The target is a SiaC family regulatory phosphoprotein from an unclassified Ekhidna.

Target sequence: MLNLILIKRITLLTTMKSVHSLEANLNEKLGIVIFHGWSEGCEVTTQYEEAIQSIRSYLDSSERLTVYFKFQFFDTHSLSYIFCIIKLLDTHHRQGKKVAVKWGWQSSTSIMKLMGEDFKELCDFPFEVFEQ

Starting binder sequence: MKRLKRRKKIIERIIERIFEFEIEKFAKPPGSGGPPPPNPFTYWAIILFRLVKLLKEVIKIFKQED

The structures and the effects on binding are all predicted, not measured, and may be mistaken.

The first mutant is Ile11Leu, in the binder's first helix, and predicted affinity falls. Ile11 lies against the target's Phe83 and Leu122, whereas with leucine the binder cannot be placed reliably. The two residues are equally large and both hydrophobic, so shape may matter here, but there are no new contacts to check that against. The starting design remains the running best.

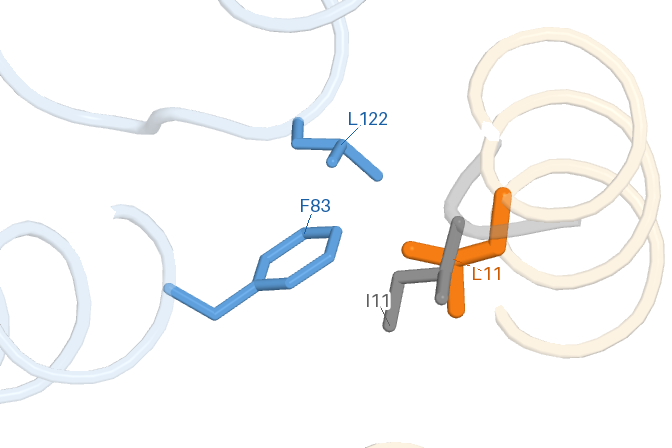
Ile11Leu, with the old side chain in gray, the new one in orange and the target's Phe83 and Leu122 in blue. The close-ups each come from a single predicted structure, whose polar contacts are dashed; the text goes by what most predictions agree on, which may be fewer bonds.

Arg7Ile/Ile14Val/Val58Phe also lowers predicted affinity. Arg7 ordinarily forms a salt bridge with the target's Asp124, Ile14 sits among the target's Leu79, Phe83, Asp118 and Phe119, and Val58 meets that same Phe83 from the second helix. The mutant has no dependable pose. A lost charge pair, an underfilled pocket and crowding at Phe83 are all plausible causes, and they cannot be separated.

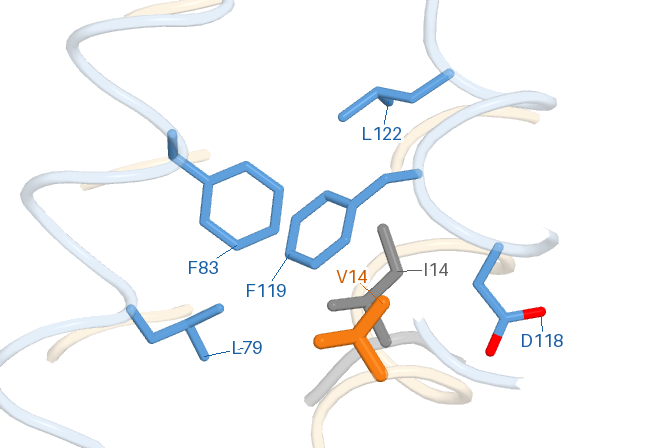
Ile14Val among the target's Leu79, Phe83, Asp118, Phe119 and Leu122.

With Leu4Gln/Ile18Ala/Pro29Arg, predicted affinity rises, making this the running best. Position 4 has no lasting contact either way. Ile18 touches the target's Phe74, Asp75, Leu79 and Met115, of which alanine keeps only Leu79, while Arg29 gives the binder's loop a new contact with the target's Trp38. The binder shifts, bringing Phe19 onto the target's Thr76 and breaking the salt bridges from Arg7 and Lys25 to the target's Asp124 and Glu40. A smaller residue at 18 may let the helix settle differently, though the arginine could matter as much.

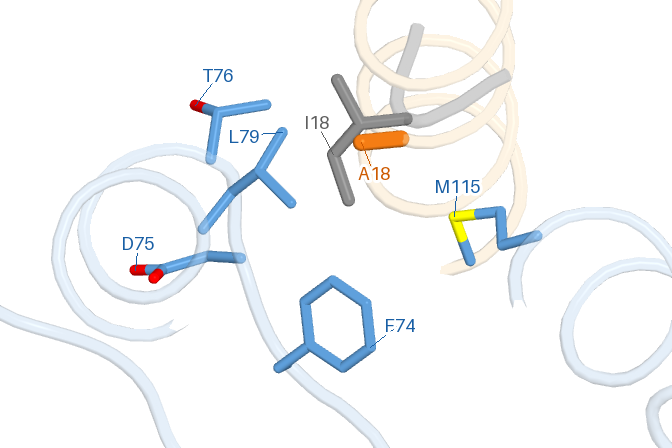
Ile18Ala beside the target's Phe74, Asp75, Thr76, Leu79 and Met115.

Ile14Gln sends predicted affinity sharply down. In the running best, Ile14 is surrounded by the target's Leu79, Phe83, Asp118, Phe119 and Leu122; with glutamine, no reliable complex emerges. This single mutation suggests that the largely hydrophobic pocket cannot repay the cost of stripping water from an amide.

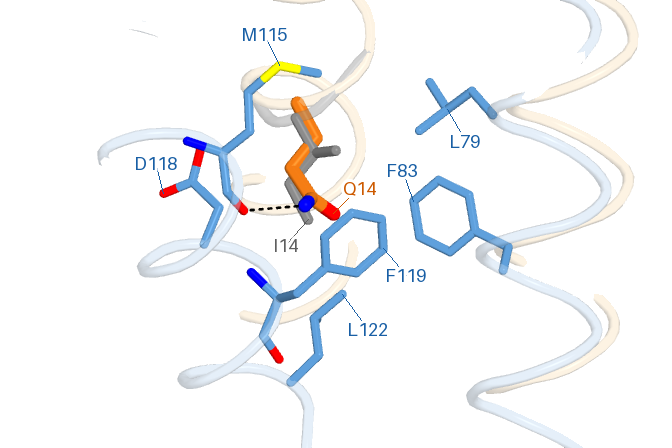
Ile14Gln with the target's Leu79, Phe83, Met115, Asp118, Phe119 and Leu122.

For Ile14Arg/Phe21Tyr/Phe62Tyr, predicted affinity again falls a long way. Beforehand, Phe21 rests on the target's Phe73, Ile111, Met112 and Met115, and Phe62 on the target's Phe83; afterwards the binder's placement is uncertain. Given the glutamine result, a charge in the pocket around position 14 is the likeliest cause, although the added hydroxyls may contribute.

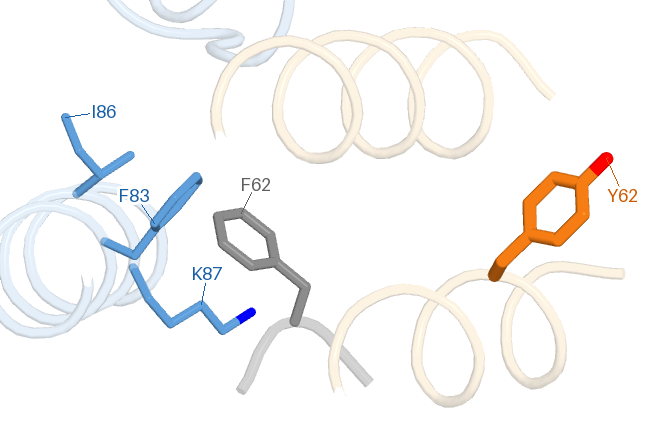
Phe62Tyr, laid onto the earlier design's pose, near the target's Phe83, Ile86 and Lys87.

Lys25Val raises predicted affinity and is carried forward. Lys25, late in the first helix, has already lost its salt bridge and touches only the target's Phe73. Valine keeps that contact and adds the target's Trp38, which Arg29 lets go. A compact hydrophobic group probably suits these aromatic rings better than an unpaired charge. Farther away, the binder's Asp66 regains a salt bridge with the target's Arg94.

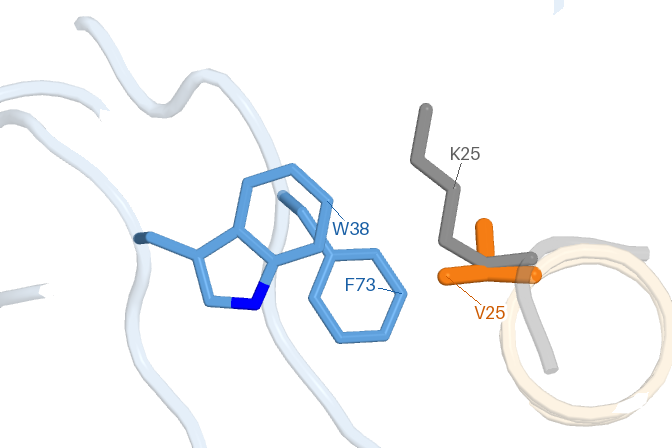
Lys25Val next to the target's Trp38 and Phe73.

Predicted affinity falls with Ile11Leu/Phe19Val/Phe21Asn. Leu11 retains the target's Phe83 and Leu122, and Val19 retains its Thr76. The larger change is at 21, where a ring spanning the target's Phe73, Thr109, Ile111, Met112 and Met115 gives way to an amide reaching only Ile111. The binder's Ile14 and Phe62 also lose the target's Leu79 and Leu122, respectively. Thinner hydrophobic packing may outweigh a new hydrogen bond from Glu57 to the target's Ser80.

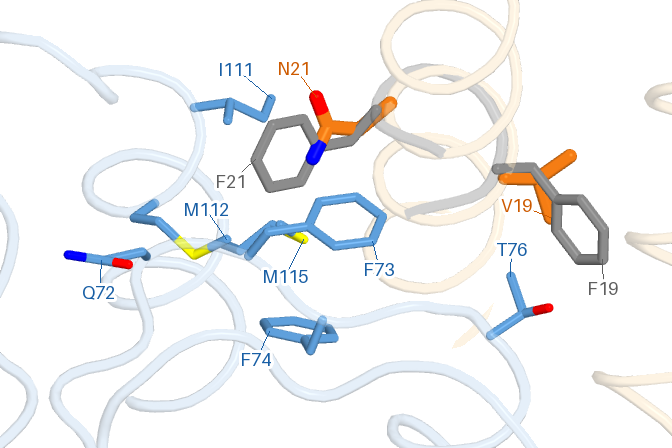
Phe21Asn and Phe19Val with target residues including Phe73, Thr76, Ile111, Met112 and Met115.

Arg17Leu/Glu22Lys/Glu57Ala brings a steep fall in predicted affinity. Leucine preserves Arg17's contacts with the target's Ile111, Leu114 and Met115 but cannot form its salt bridge to Asp118. Glu22 hydrogen-bonds to the target's Thr76, backbone included, whereas lysine only grazes Thr76 and Phe73. Ala57 gives up a marginal contact with the target's Ser80, and the binder's Arg50 loses its own hydrogen bond to Thr76. The missing polar links seem the best explanation.

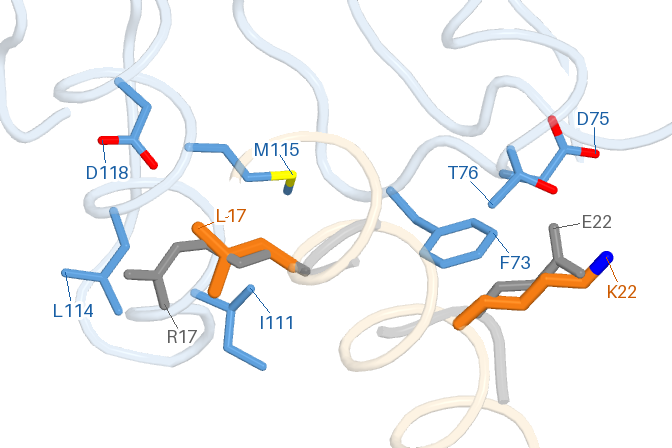
Arg17Leu and Glu22Lys facing the target's Phe73, Asp75, Thr76, Ile111, Leu114, Met115 and Asp118.

In Ile15Val/Phe26Tyr/Arg29Pro, predicted affinity goes down. Either residue at 15 just brushes the target's Leu79 and Phe83. Tyr26 stays against the target's Glu40 and Phe73 and adds a hydrogen bond to Glu40, but proline removes the salt bridge that Arg29 now makes with that glutamate. The binder's Asp66 also parts from the target's Arg94. Perhaps the hydrogen bond is too little to replace those charge pairs.

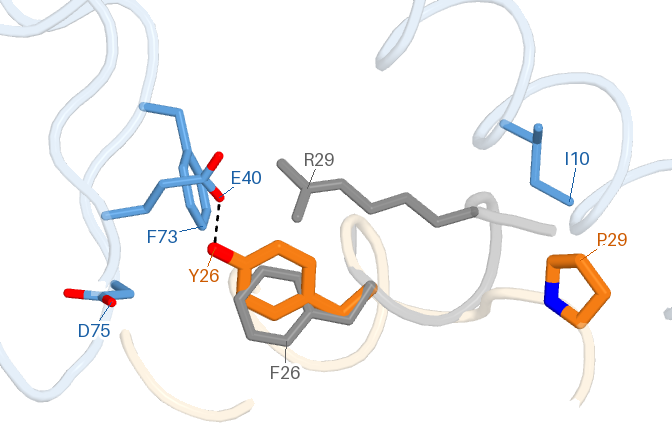
Phe26Tyr and Arg29Pro, with the old binder laid onto the new pose, near the target's Ile10, Glu40, Phe73 and Asp75.

Ile11Leu/Phe21Asn/Val58Ala lifts predicted affinity and becomes the running best. As before, Leu11 holds the target's Phe83 and Leu122, and Asn21 keeps only its Ile111. Ala58 still touches Phe83, which the binder's Ile15 and Ile61 now also press against, and Glu57 hydrogen-bonds to the target's Ser80. The same mutations at 11 and 21 lower predicted affinity when combined with Phe19Val, so the difference lies in gaining Ala58, keeping Phe19, or both. Alanine may leave room for the helices to close around Phe83.

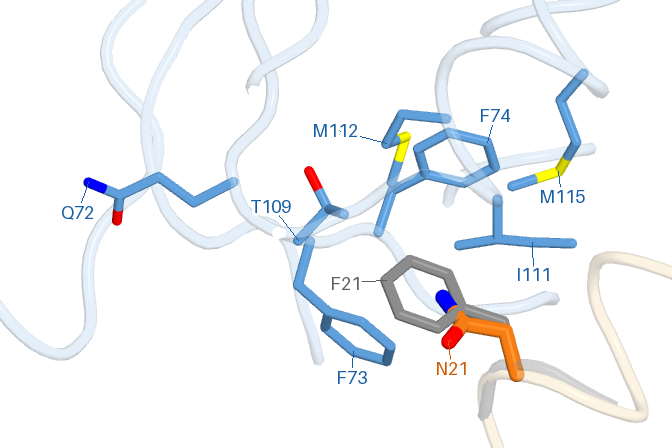
Phe21Asn with target residues including Phe73, Thr109, Ile111, Met112 and Met115.

Lys5Glu/Glu16Ile/Phe19Val leaves predicted affinity about level, and the running best stands. Positions 5 and 16 have no consistent target partner before or after, and valine reduces Phe19's contact with the target's Thr76 to a light touch. The ring thus looks dispensable, which points indirectly to Ala58 as the useful difference in the previous mutant.

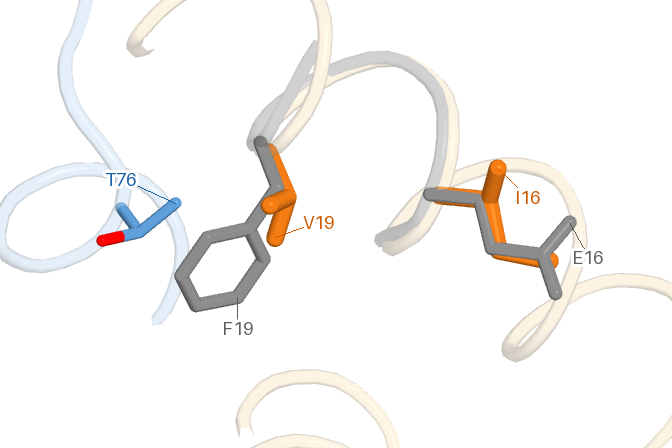
Phe19Val and Glu16Ile, shown with the target's Thr76.

Predicted affinity hardly moves with Lys2Thr/Arg7Lys/Phe26Gln, which is not kept. Position 2 stays out of the interface. Lys7, like arginine, puts a positive charge near the target's Arg94, though it also reaches Leu122. Gln26 loses the ring's contacts with the target's Glu40 and Phe73. Either these changes are minor or they offset each other.

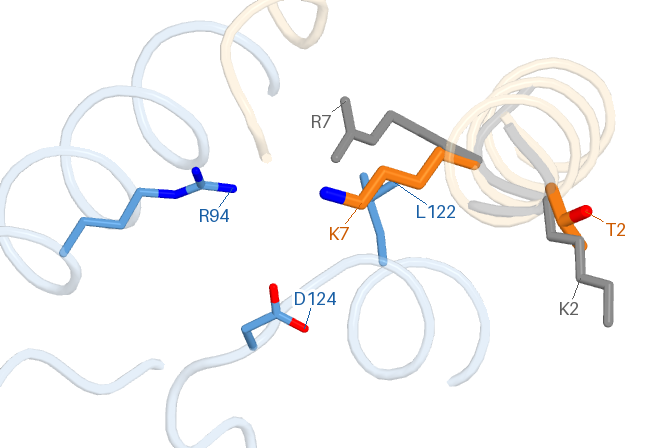
Arg7Lys and Lys2Thr, shown with the target's Arg94, Leu122 and Asp124.

Ile10Thr/Leu11Phe/Glu65Arg makes predicted affinity fall heavily. Thr10 keeps isoleucine's contacts with the target's Asp118, Glu121 and Leu122, even adding a hydrogen bond to Glu121. Phe11 holds the target's Phe83 but loses Leu122, and Arg65 drops a faint contact with the target's Lys87. The binder's Arg6 loses its salt bridge to the target's Glu121, and Glu57 its hydrogen bond to the target's Ser80. A bulky ring at 11 might disturb how both helices sit.

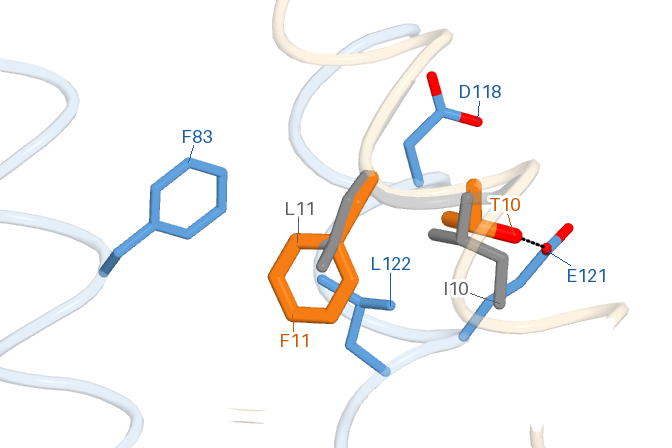
Ile10Thr and Leu11Phe opposite the target's Phe83, Asp118, Glu121 and Leu122.

With Arg3Lys/Arg7Lys/Trp44Leu, predicted affinity declines. Arg3's salt bridge to the target's Asp124 dwindles to a glancing contact, perhaps because lysine has less reach. Lys7 behaves as it does in the earlier, neutral mutant, making it a less likely cause. Position 44 has no stable target contact with either residue, although losing tryptophan could affect the binder's own fold.

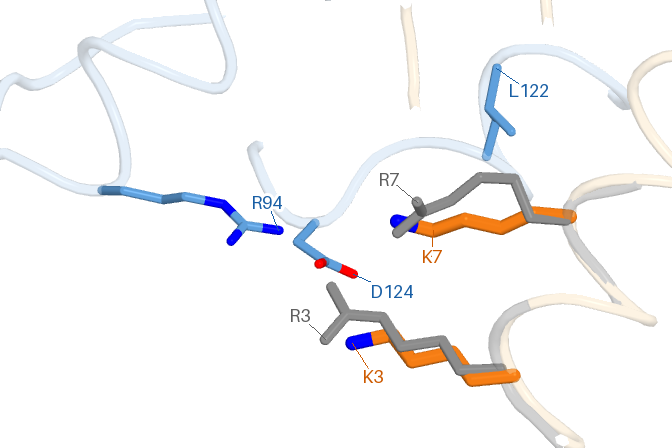
Arg7Lys and Arg3Lys near the target's Arg94, Leu122 and Asp124.

Phe19Leu makes no appreciable difference to predicted affinity, so phenylalanine stays. Leucine lies against the target's Thr76 just as the ring does, further evidence that this position need not be aromatic.

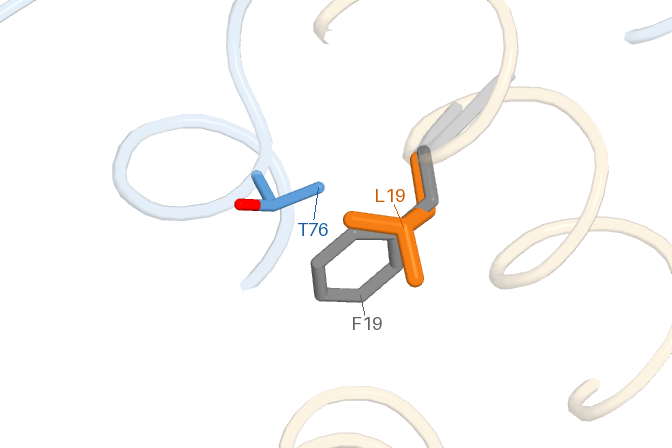
Phe19Leu beside the target's Thr76.

A large fall in predicted affinity follows Leu11Phe/Leu54Val/Glu65His. The local contacts do not explain it: Phe11 keeps the target's Phe83 and Leu122, Val54 touches its Leu79 and Phe83 as well as Ser80, and His65 trades a weak contact with the target's Lys87 for Asp90 and Arg94. Elsewhere, however, the binder's Glu22 loses its packing against the target's Thr76, and Arg50 and Glu57 lose their hydrogen bonds to the target's Thr76 and Ser80. Both Phe11 mutants fare badly, which casts suspicion on the ring without isolating it.

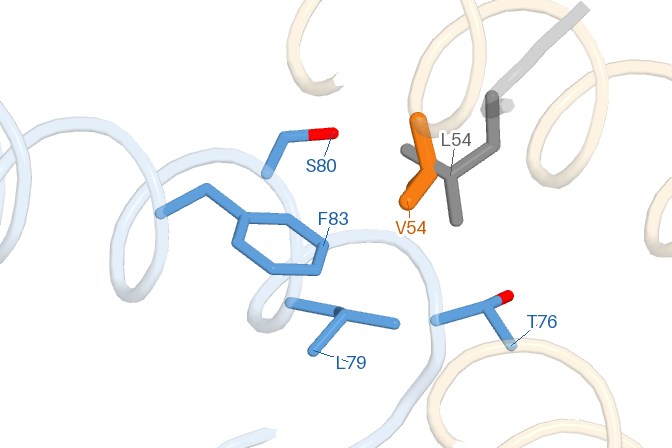
Leu54Val with the target's Thr76, Leu79, Ser80 and Phe83.

Ile10Tyr/Ile14Lys/Phe62Asp cuts predicted affinity severely. No trustworthy pose remains, so only the old contacts offer clues. Lysine puts a charge where Ile14 fills the hydrophobic pocket, and aspartate replaces a ring lying across the target's Phe83, Ile86, Lys87 and Leu122. Either could be costly, as could extra bulk at 10, and the result agrees with the other polar replacements of Ile14.

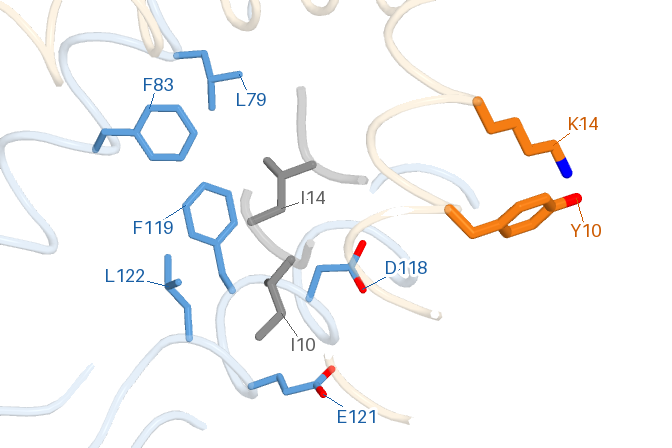
Ile14Lys and Ile10Tyr, laid onto the earlier design's pose, with the target's Leu79, Phe83, Asp118, Phe119, Glu121 and Leu122.

For Phe19Tyr/Arg29Glu/Glu65Tyr, predicted affinity falls steeply. Tyr19 only skims the target's Thr76, and Tyr65 loses glutamate's slight contact with the target's Lys87. Glu29 abolishes the salt bridge to the target's Glu40 and may be repelled by it. Since position 19 tolerates other changes, this charge reversal is a reasonable suspect, though every mutant altering Glu65 also suffers a large fall.

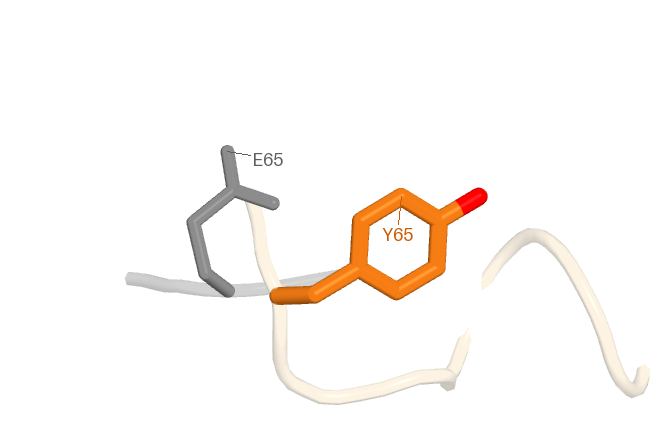
Glu65Tyr, with no target residue close enough to be drawn.

The best design overall is the one reached with Ile11Leu/Phe21Asn/Val58Ala. Relative to the start it carries Leu4Gln/Ile11Leu/Ile18Ala/Phe21Asn/Lys25Val/Pro29Arg/Val58Ala, its predicted affinity is far higher, and its interface is modelled with confidence.

Final binder sequence: MKRQKRRKKILERIIERAFENEIEVFAKRPGSGGPPPPNPFTYWAIILFRLVKLLKEAIKIFKQED

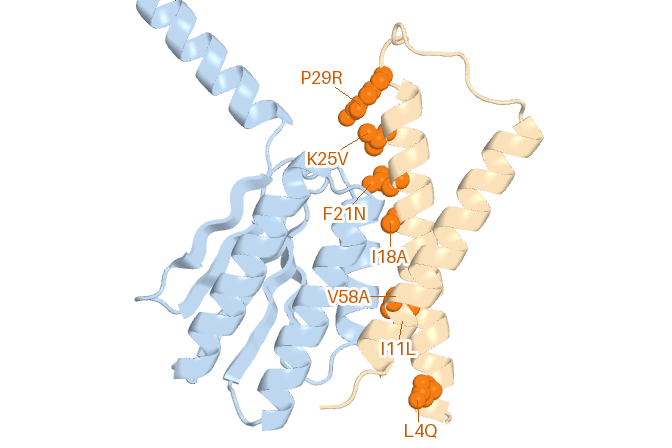
The final complex, with the target in pale blue, the binder in pale orange and side chains that differ from the start as orange spheres.

The predictions favor a closely fitted hydrophobic center over the target's Leu79, Phe83, Phe119 and Leu122. The binder's position 14 is best left as isoleucine: every mutant with a polar or charged residue there loses heavily, and the one with valine also loses. The binder's Ile10, Leu11, Ile15, Ala58, Ile61 and Phe62 complete this patch. More bulk is not necessarily helpful, since alanines at 18 and 58 accompany gains and phenylalanines at 11 and 58 accompany losses. Leucine at 11 depends on context, being unfavorable alone in the starting design. Position 25 prefers valine to lysine against the target's Trp38 and Phe73, while 19 accepts leucine and 21 can be asparagine in suitable company.

Around that center, the predictions favor arginines facing the target's acidic residues: the binder's Arg3 to Asp124, Arg6 to Glu121, Arg13 and Arg17 to Asp118, and Arg29 to Glu40. They also favor keeping the hydrogen bonds from the binder's Glu22 and Arg50 to the target's Thr76, and from Glu57 to the target's Ser80, although the evidence for these polar links comes from combined mutations. The changes to avoid are burying polar groups in the central pocket, crowding the target's Phe83, and removing or reversing the paired charges along the rim.